Client: My target is the DUF5063 domain-containing protein from Leptospira interrogans. Its site is mostly helical, with leucines and aromatic rings interspersed with charges. How does a 90-residue minibinder cover the greasy parts without burying polar groups that have no partner?

Target: MRQVAASIAHLYTCAFDLPEISLQYKFTKVISKSGEYEKSLSSLLGSYNFYNISLAPLDLTQPELAIGALSDDLGELYSDLKSALDCFDRRELSYVEHSLWSWKFGFETHWGEHLTNALQHIHFLLFDQYV

Starting binder: RDFLEELRRRFDDDDDDLDDDELEEEIKEIRELLLEYYFEEMEDEGAEEKFEVFLKFINAIAEFFKLIQNMFKEDFEDFKEEHDDDDRRR

In silico complex, binder last:
């Protein structure tokens, strides 16, 4: 778990440096997602997989909690990164451009949130031992 | 190519190397496409800097993928061994 925390923290730092991409190619792509690691992670972690998260952390007028899953966070992160990376297999510059754009867009809108939620929970797993 | 073959001979040919080799070859292909995008098709003054930023990010992705794949292998085997020992101690 220490190495996973360090790895996703490094991804997070690198993601802030990602440049803007002005899309020059018009493209509609089909992205395949894989969730196989999510099921295996959930089985290995058991009850340690689950934690409390805020549904709307910036809305202090309605503090609501939900149950997050580390397997879901890491699975969503893996799937988004892998789907864009798989577009390089097409060996066409339109797919390359879309992949580069998708990483920054996903960082700002999807996998970045899963990353920070996962990192928070991993930190508690590592340093908050009530057994 | 001869250089890559020499490196593989220096490293042992374990099964774990096969998974790493597949990922490293994918990154090599991605690097070539990224070079083409920024230096052959794009006339962008910042192309070298942008190329290096994305390559660094791709390498960080690769490290994350290795950790996820290895976590399944190592945790599963360690889990079996520790449980057998714990049962014996009772």
């Amino acid at each position: 778990m220490r190495q996973v925390a360090a790895s996703i923290a490094h991804l997070y730092t690198c993601a802030f440096d990602l440049p803007e991409i002005s899309l020059q190619y018009k493209f509609t792509k089909v992205i395949s997602k894989s969730g196989e690691y999510e099921k295996s992670l959930s089985s290995l972690l058991g009850s340690y997989n689950f934690y409390n998260i805020s549904l709307a952390p910036l809305d202090l007028t309605q503090p609501e909690l939900a149950i997050g899953a580390l397997s879901d966070d890491l699975g969503e992160l893996y799937s988004d990164l892998k789907s864009a990376l798989d577009c390089f297999d097409r060996r066409e510059l339109s797919y390359v451009e879309h992949s580069l754009w998708s990483w920054k867009f996903g960082f700002e809108t999807h996998w970045g949130e899963h990353l920070t939620n996962a990192l928070q929970h991993i930190h508690f797993l590592l340093f908050d031992q009530y057994v | 190519r001869d250089f890559l073959e020499e490196l593989r001979r220096r490293f042992d040919d374990d099964d774990d190397d096969l998974d790493d080799d597949e990922l490293e070859e994918e990154i090599k292909e991605i690097r070539e496409l990224l070079l083409e995008y920024y230096f052959e098709e794009m006339e962008d003054e910042g192309a070298e800097e942008k190329f290096e930023v994305f390559l660094k990010f791709i390498n960080a992705i690769a490290e994350f993928f290795k950790l996820i794949q290895n976590m399944f292998k190592e945790d599963f085997e360690d889990f079996k061994e520790e449980h057998d020992d714990d049962d014996r101690r009772r």

Consultant: We can compare each variant with the parent, the best design so far. All structures and binding outcomes here are computer predictions, not measurements.

Client: Round 1 makes I30V, K50D, F64D and F65Q. I30 touches target L85 and F88, K50 meets target P19, and the phenylalanines cover a patch around target Y78 and L81.

Consultant: The set is predicted to destabilize the complex severely, and no reliable pose emerges. Burying aspartate among hydrophobic residues is a likely cost, though four changes share the blame.

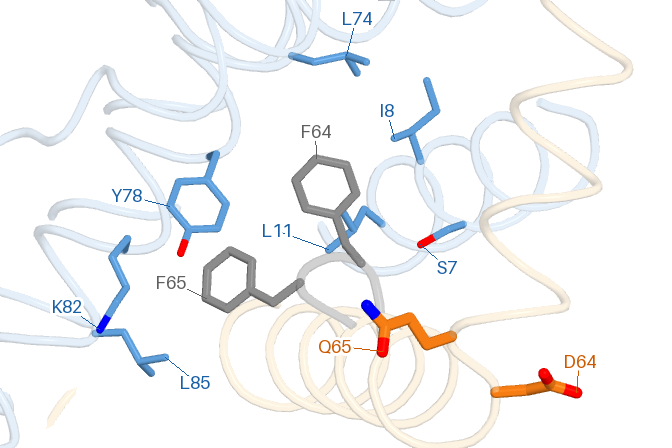
F64D and F65Q overlaid on the parent's pose near target L74, Y78 and L85, with old side chains gray, new ones orange and target residues blue. These views use one predicted model apiece and draw its polar contacts as dashes; some don't hold up in repeat predictions, and the text doesn't count them.

Client: Round 2 tries I30W, L34P and V53A. Besides I30's contacts, L34 rests on target L100, and V53 on target D17 and L18.

Consultant: This ranks lower. The pose moves, W30 only grazes target R91, P34 makes no lasting contact, and A53 keeps just target D17. Proline may distort the binder's second helix.

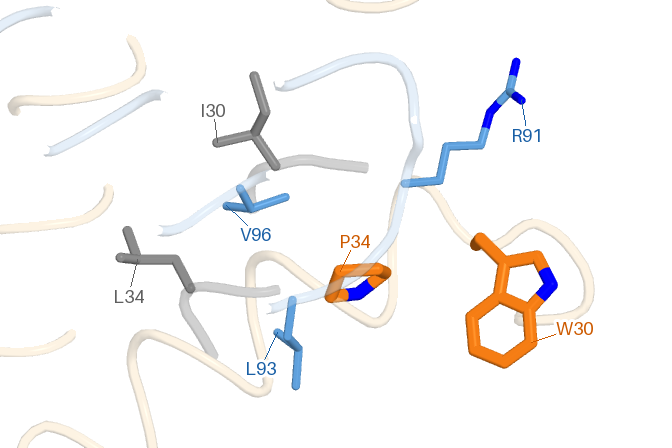
I30W and L34P near target R91, L93 and V96, with the parent overlaid on the new pose.

Client: Round 3 is F11Y, in the first helix, where F11 has no stable target contact.

Consultant: The ranking holds level, so the parent stays. Y11 also makes none, which probably explains the indifference.

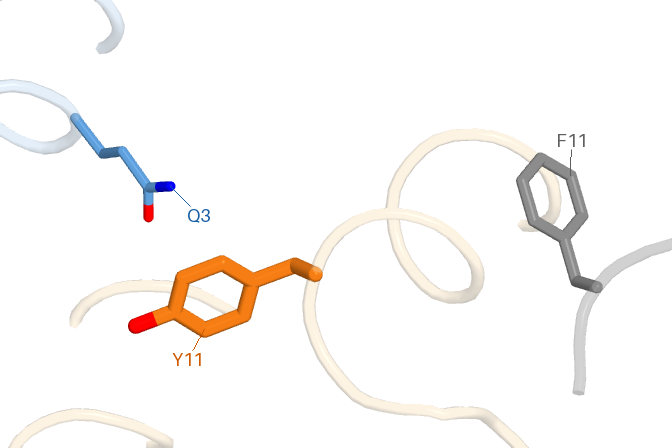
F11Y and target Q3, with the parent overlaid on the new pose.

Client: Round 4 combines E26Y, F64D, M71T and F72I. E26 lies near target D86 and D89, F64 in its hydrophobic patch, M71 on target L41, and F72 on target Y37 and S40.

Consultant: A much weaker binder is expected, with no dependable pose. F64D is shared with round 1, which strengthens the suspicion without isolating it.

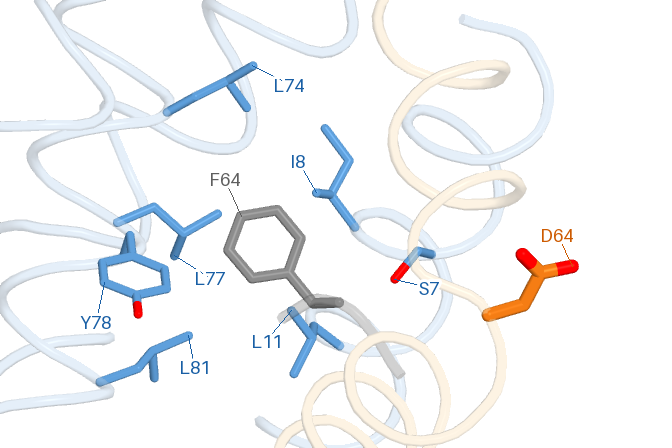
F64D overlaid on the parent's pose among target I8, L74, Y78 and L81.

Client: Round 5 has E5D, R8K and I68M. Of these, only I68 contacts the target, at its Y37.

Consultant: Predicted binding is essentially unchanged, and none is kept. M68 adds target L74, but all three substitutions preserve chemical character, so little may be at stake.

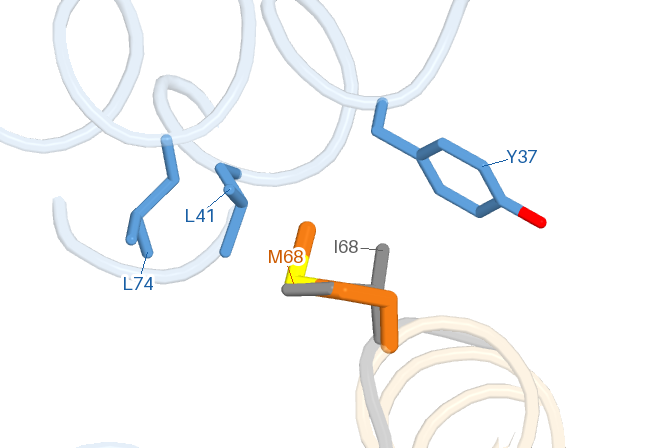
I68M beside target Y37, L41 and L74.

Client: Round 6 brings E36D, F54Y and L67Q. E36 touches target L93; F54, target L18, P19, I21, L100 and W103; L67, target Q3 and V4.

Consultant: Together they are predicted to stabilize the complex, and they form the new parent. D36 nearly leaves target L93, Y54 loses target I21 and W103, and Q67 keeps both neighbors. Binder M71 gains target M1 and V4. Glutamine may suit a partly polar edge, but no single substitution can take the credit.

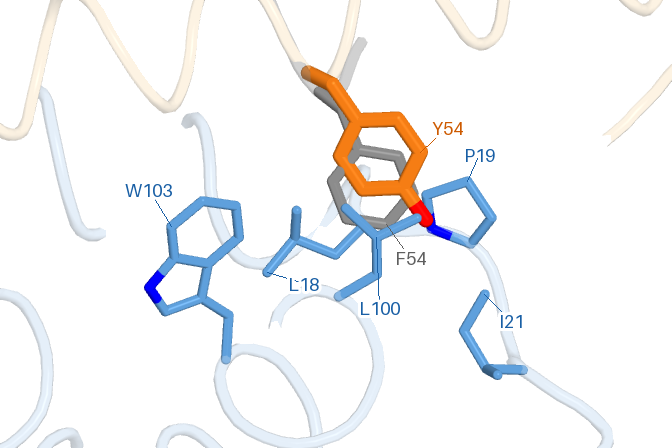
F54Y among target L18, P19, I21, L100 and W103.

Client: Round 7 is Y54W. The tyrosine lies against target L18, P19 and L100.

Consultant: It ranks about even, so tyrosine remains. Tryptophan reaches target I21 and W103 as well, but more contact need not mean better predicted binding.

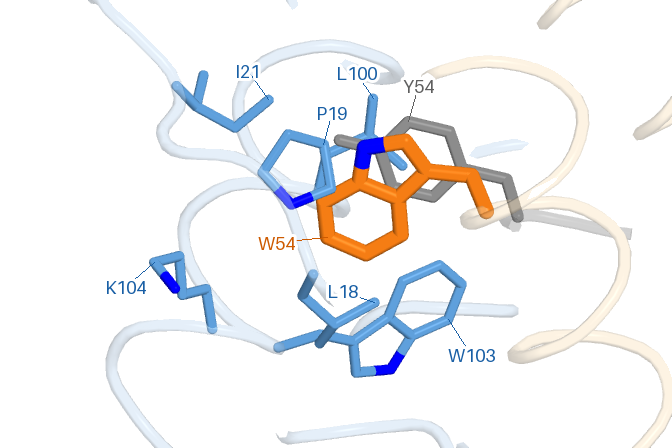
Y54W with target L18, P19, I21, L100 and W103.

Client: Round 8 tries I58A, E63H and M71V. I58 contacts target F88 and W103, E63 brushes target S7, and M71 spans target M1, V4, L41, L44 and L45.

Consultant: These are expected to hurt. In a shifted pose, A58 scarcely reaches target W103, H63 meets target S7, and V71 loses the leucines. Shortening I58 plausibly leaves a gap beside the target's rings.

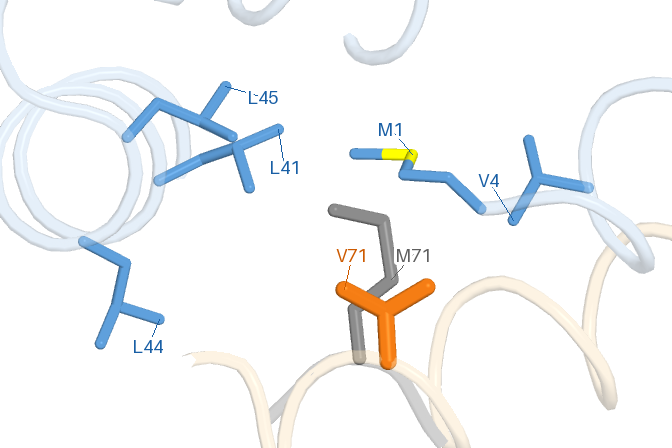
M71V near target M1, V4, L41, L44 and L45.

Client: Round 9 makes Y37R, K56R, E63A and F79L. Binder Y37 touches target Y25 and L100 and hydrogen-bonds to target E97. K56 and E63 skim target C14 and S7, while F79 covers target M1, Y48, L125 and L126.

Consultant: The variant ranks lower and sits differently. R37 hydrogen-bonds to target R91's backbone, R56 forms a salt bridge with target D17, A63 changes little, and L79 disengages. The new polar links apparently cannot repay the lost aromatic packing.

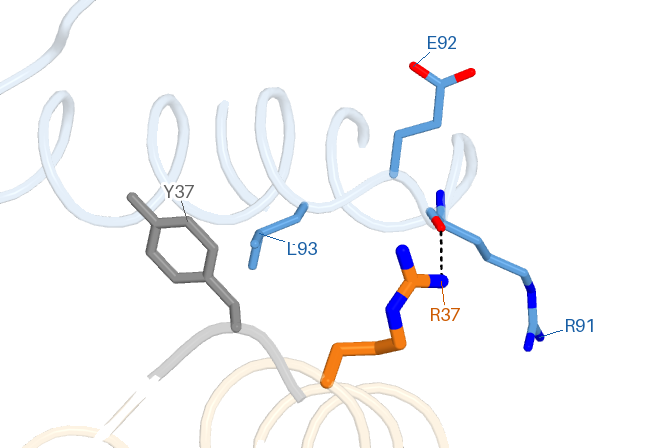
Y37R near target R91, E92 and L93, with the parent overlaid on the new pose.

Client: Round 10 is L33F, F57Y and K80E. L33 meets target F88, R91 and V96, and K80 grazes target Y48. F57 nestles among target L11, C14, A15, L18, L81, W103 and W111.

Consultant: The prediction is a far less stable complex, with an altered pose. F33 retains its neighbors, E80 has none, and Y57 loses target L81. A hydroxyl may fit poorly in that nonpolar pocket, though the other substitutions could contribute.

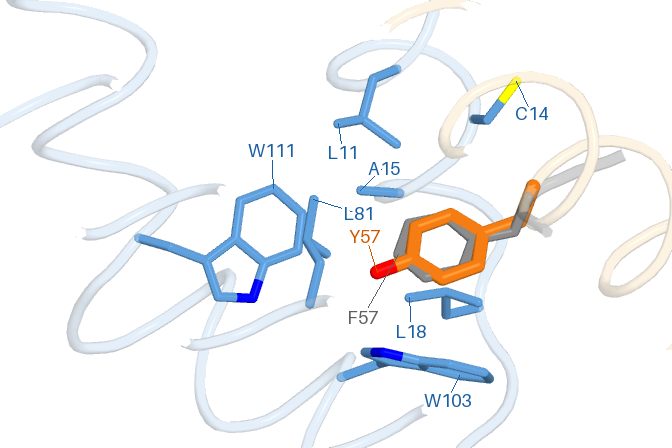
F57Y among target L11, L18, L81, W103 and W111.

Client: Round 11 changes only that pocket residue, with F57Q.

Consultant: It ranks far lower. Glutamine hydrogen-bonds to target A15's backbone but gives up target L11, L81 and W111. One hydrogen bond seems a poor exchange for a buried ring.

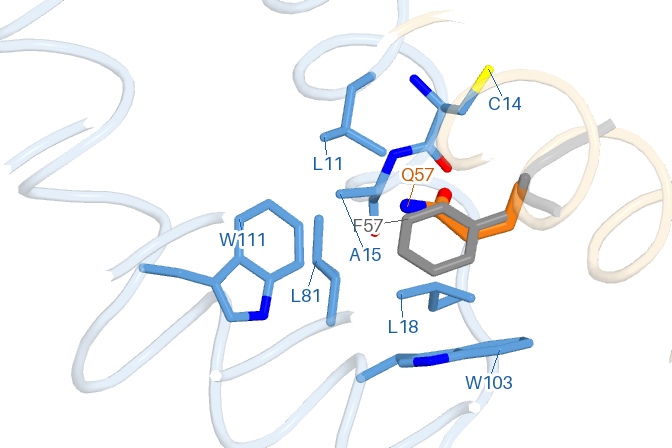
F57Q with target L11, A15, L81, W103 and W111.

Client: Round 12 is M71K, replacing the methionine that spans target M1, V4 and three leucines.

Consultant: No real change in binding is predicted, and methionine stays. The pose adjusts and K71 merely brushes target Q3. Those methionine contacts look dispensable, so losing some may not explain round 8.

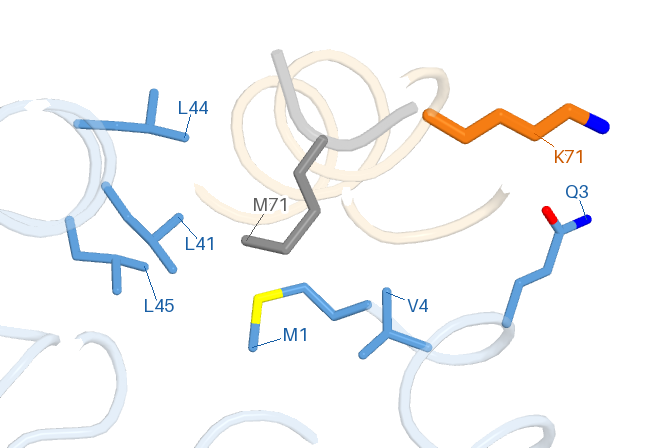
M71K near target M1, Q3, V4 and L41.

Client: Round 13 combines Y37N, Y54N, F57V and R90V. The three rings contact target E97, P19 and W111 respectively, among others; R90 has no regular partner.

Consultant: Expect a far weaker binder, for which no trustworthy pose appears. Removing three interface rings probably strips away too much hydrophobic surface.

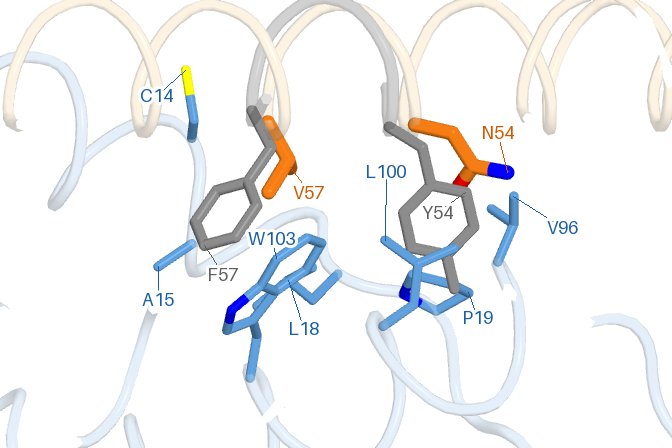
F57V and Y54N near target L18, P19, L100 and W103.

Client: Round 14 tries F3N, A60G and F79N. F3 touches target L85, A60 touches target L11, and F79 covers the patch around target L126.

Consultant: The trio is predicted to destabilize the complex. Neither asparagine holds a contact, G60 only skims target H10 and L11, and binder F76 loses target M1, L44 and L45. As in round 9, replacing F79 may loosen the fourth helix.

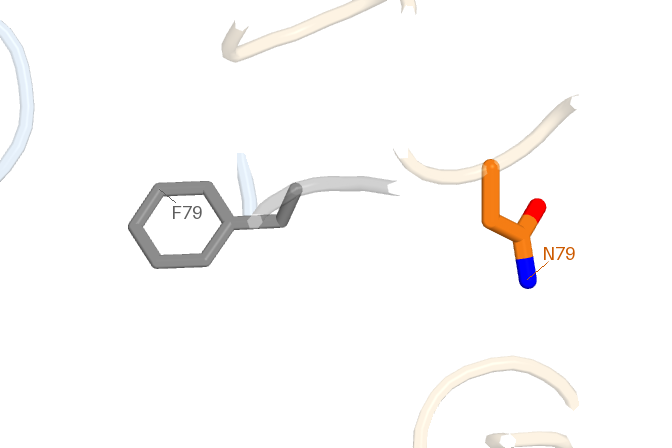
F79N with the parent overlaid on the new pose, and no target residue near enough to draw.

Client: Round 15 has L4M, K50Q, F65L and N70H. L4 meets target L85, K50 meets target P19, and F65 lies across target Y78, L81 and K82. N70 has no steady partner.

Consultant: It ranks below the parent, and the pose moves. Q50 keeps target P19, M4 and H70 have no partners, and L65 retains only target Y78. Leucine may be too small to cover this patch.

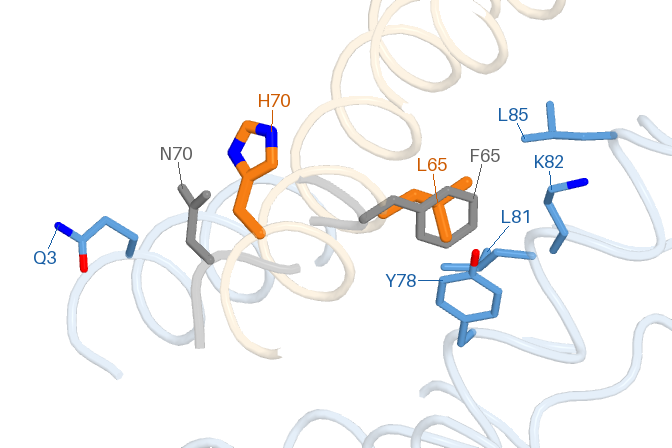
F65L and N70H near target Q3, Y78, L81 and K82.

Client: Round 16 is F57Y alone, in the pocket lined by target L18, W103 and W111.

Consultant: This is expected to hurt, though less than round 10's combination. Tyrosine keeps every neighbor except target L81. Burying the added hydroxyl is the likely penalty.

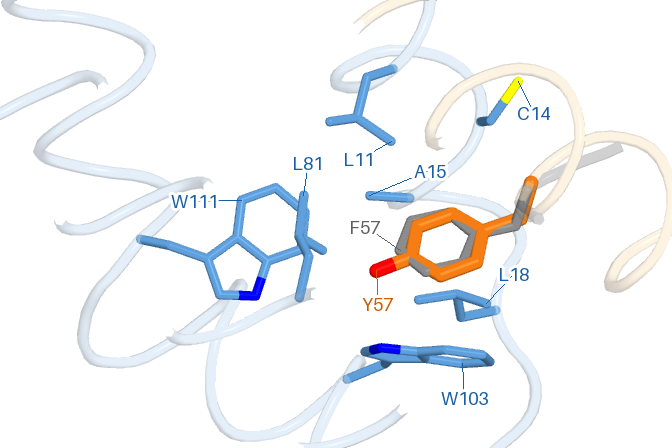
F57Y beside target L18, L81, W103 and W111.

Client: Round 17 makes V53K, Y54W, Q69E and F72M. V53 touches target D17 and L18; Y54, target L18, P19 and L100. Q69 grazes target Y37, and F72 contacts target Y37, S40, L41 and L44.

Consultant: A stronger binder is expected, and all four are carried forward. K53 lies against target D17 and P19, W54 adds target I21 and W103, E69 changes little, and M72 keeps target S40 and L41. Lysine beside aspartate may offer favorable charge. Y54W alone was neutral, so the gain presumably involves the others.

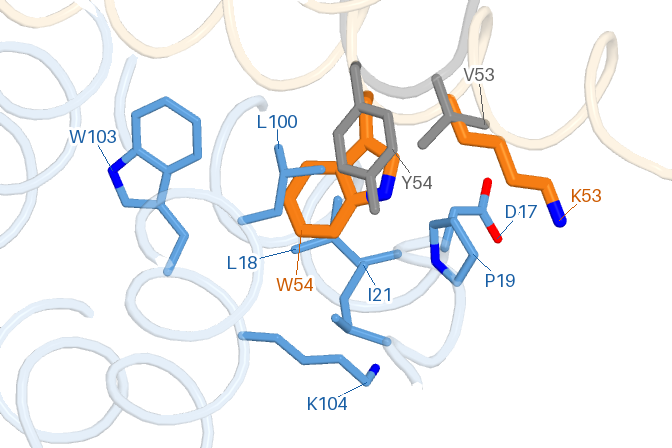
Y54W and V53K near target D17, P19, I21 and W103.

Client: Round 18 is L34A, where the leucine rests on target L100.

Consultant: It ranks higher and becomes the parent. A34 now meets target F88 and R91, while binder R31 gains target L85 and F88 and a salt bridge to target D89. Binder E26 leaves the like-charged target D86, although binder E29 loses its salt bridge to target R91. The smaller side chain seems to let the second helix settle differently.

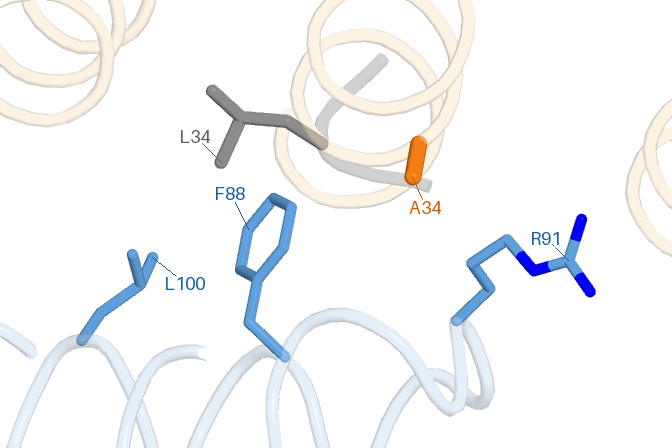
L34A with target F88, R91 and L100.

Client: Round 19 tries L35F, K50F and F64Y. L35 contacts target F88 and L100, K50 contacts target P19, and F64 sits among target I8, L74, L77, Y78 and L81.

Consultant: These are predicted to destabilize the complex greatly. F35 loses target F88, F50 keeps target P19, and Y64 holds its neighbors while hydrogen-bonding to target L74's backbone. Crowding at 35 or a buried hydroxyl at 64 could be responsible; the contacts cannot decide.

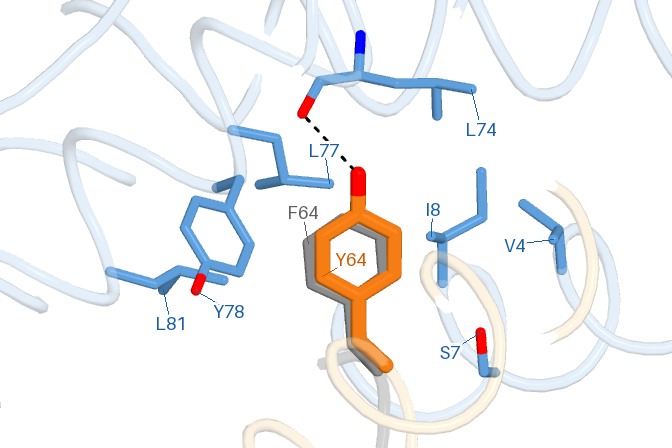
F64Y among target I8, L74, L77, Y78 and L81.

Client: Which design comes out best?

Consultant: The one from round 18, carrying L34A, E36D, V53K, F54W, L67Q, Q69E and F72M. It ranks far above the start, with a confidently predicted interface.

Final binder: RDFLEELRRRFDDDDDDLDDDELEEEIKEIRELALDYYFEEMEDEGAEEKFEKWLKFINAIAEFFKQIENMMKEDFEDFKEEHDDDDRRR

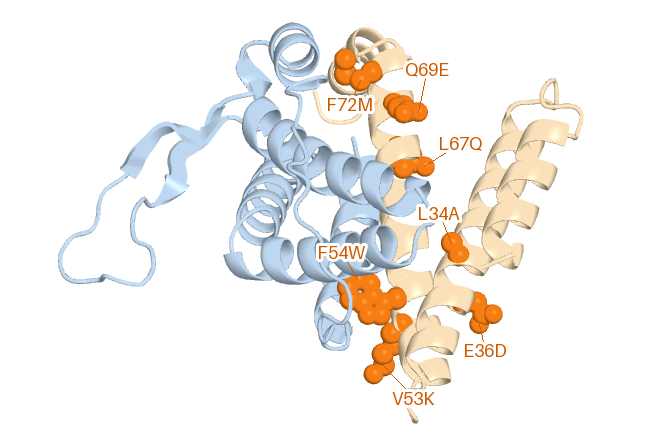
The whole final complex, with the target pale blue, the binder pale orange and side chains that differ from the start as orange spheres.

Client: What does this target want from a binder?

Consultant: The predictions favor a hydrophobic face on the binder's third helix. The clearest preference is phenylalanine at 57, against target L18, W103 and W111. An aromatic ring suits 54, while I58, F64 and F65 appear to extend the core, though those three were only changed in combinations.

On the second helix, they favor a small alanine at 34, with R31 reaching target D89 and L35 and Y38 covering target L100. Polar K53 and Q67 suit the edges, and F76 and F79 add peripheral packing. They argue against polar groups at 57 and probably 64, proline at 34, and trading buried rings for hydrogen bonds.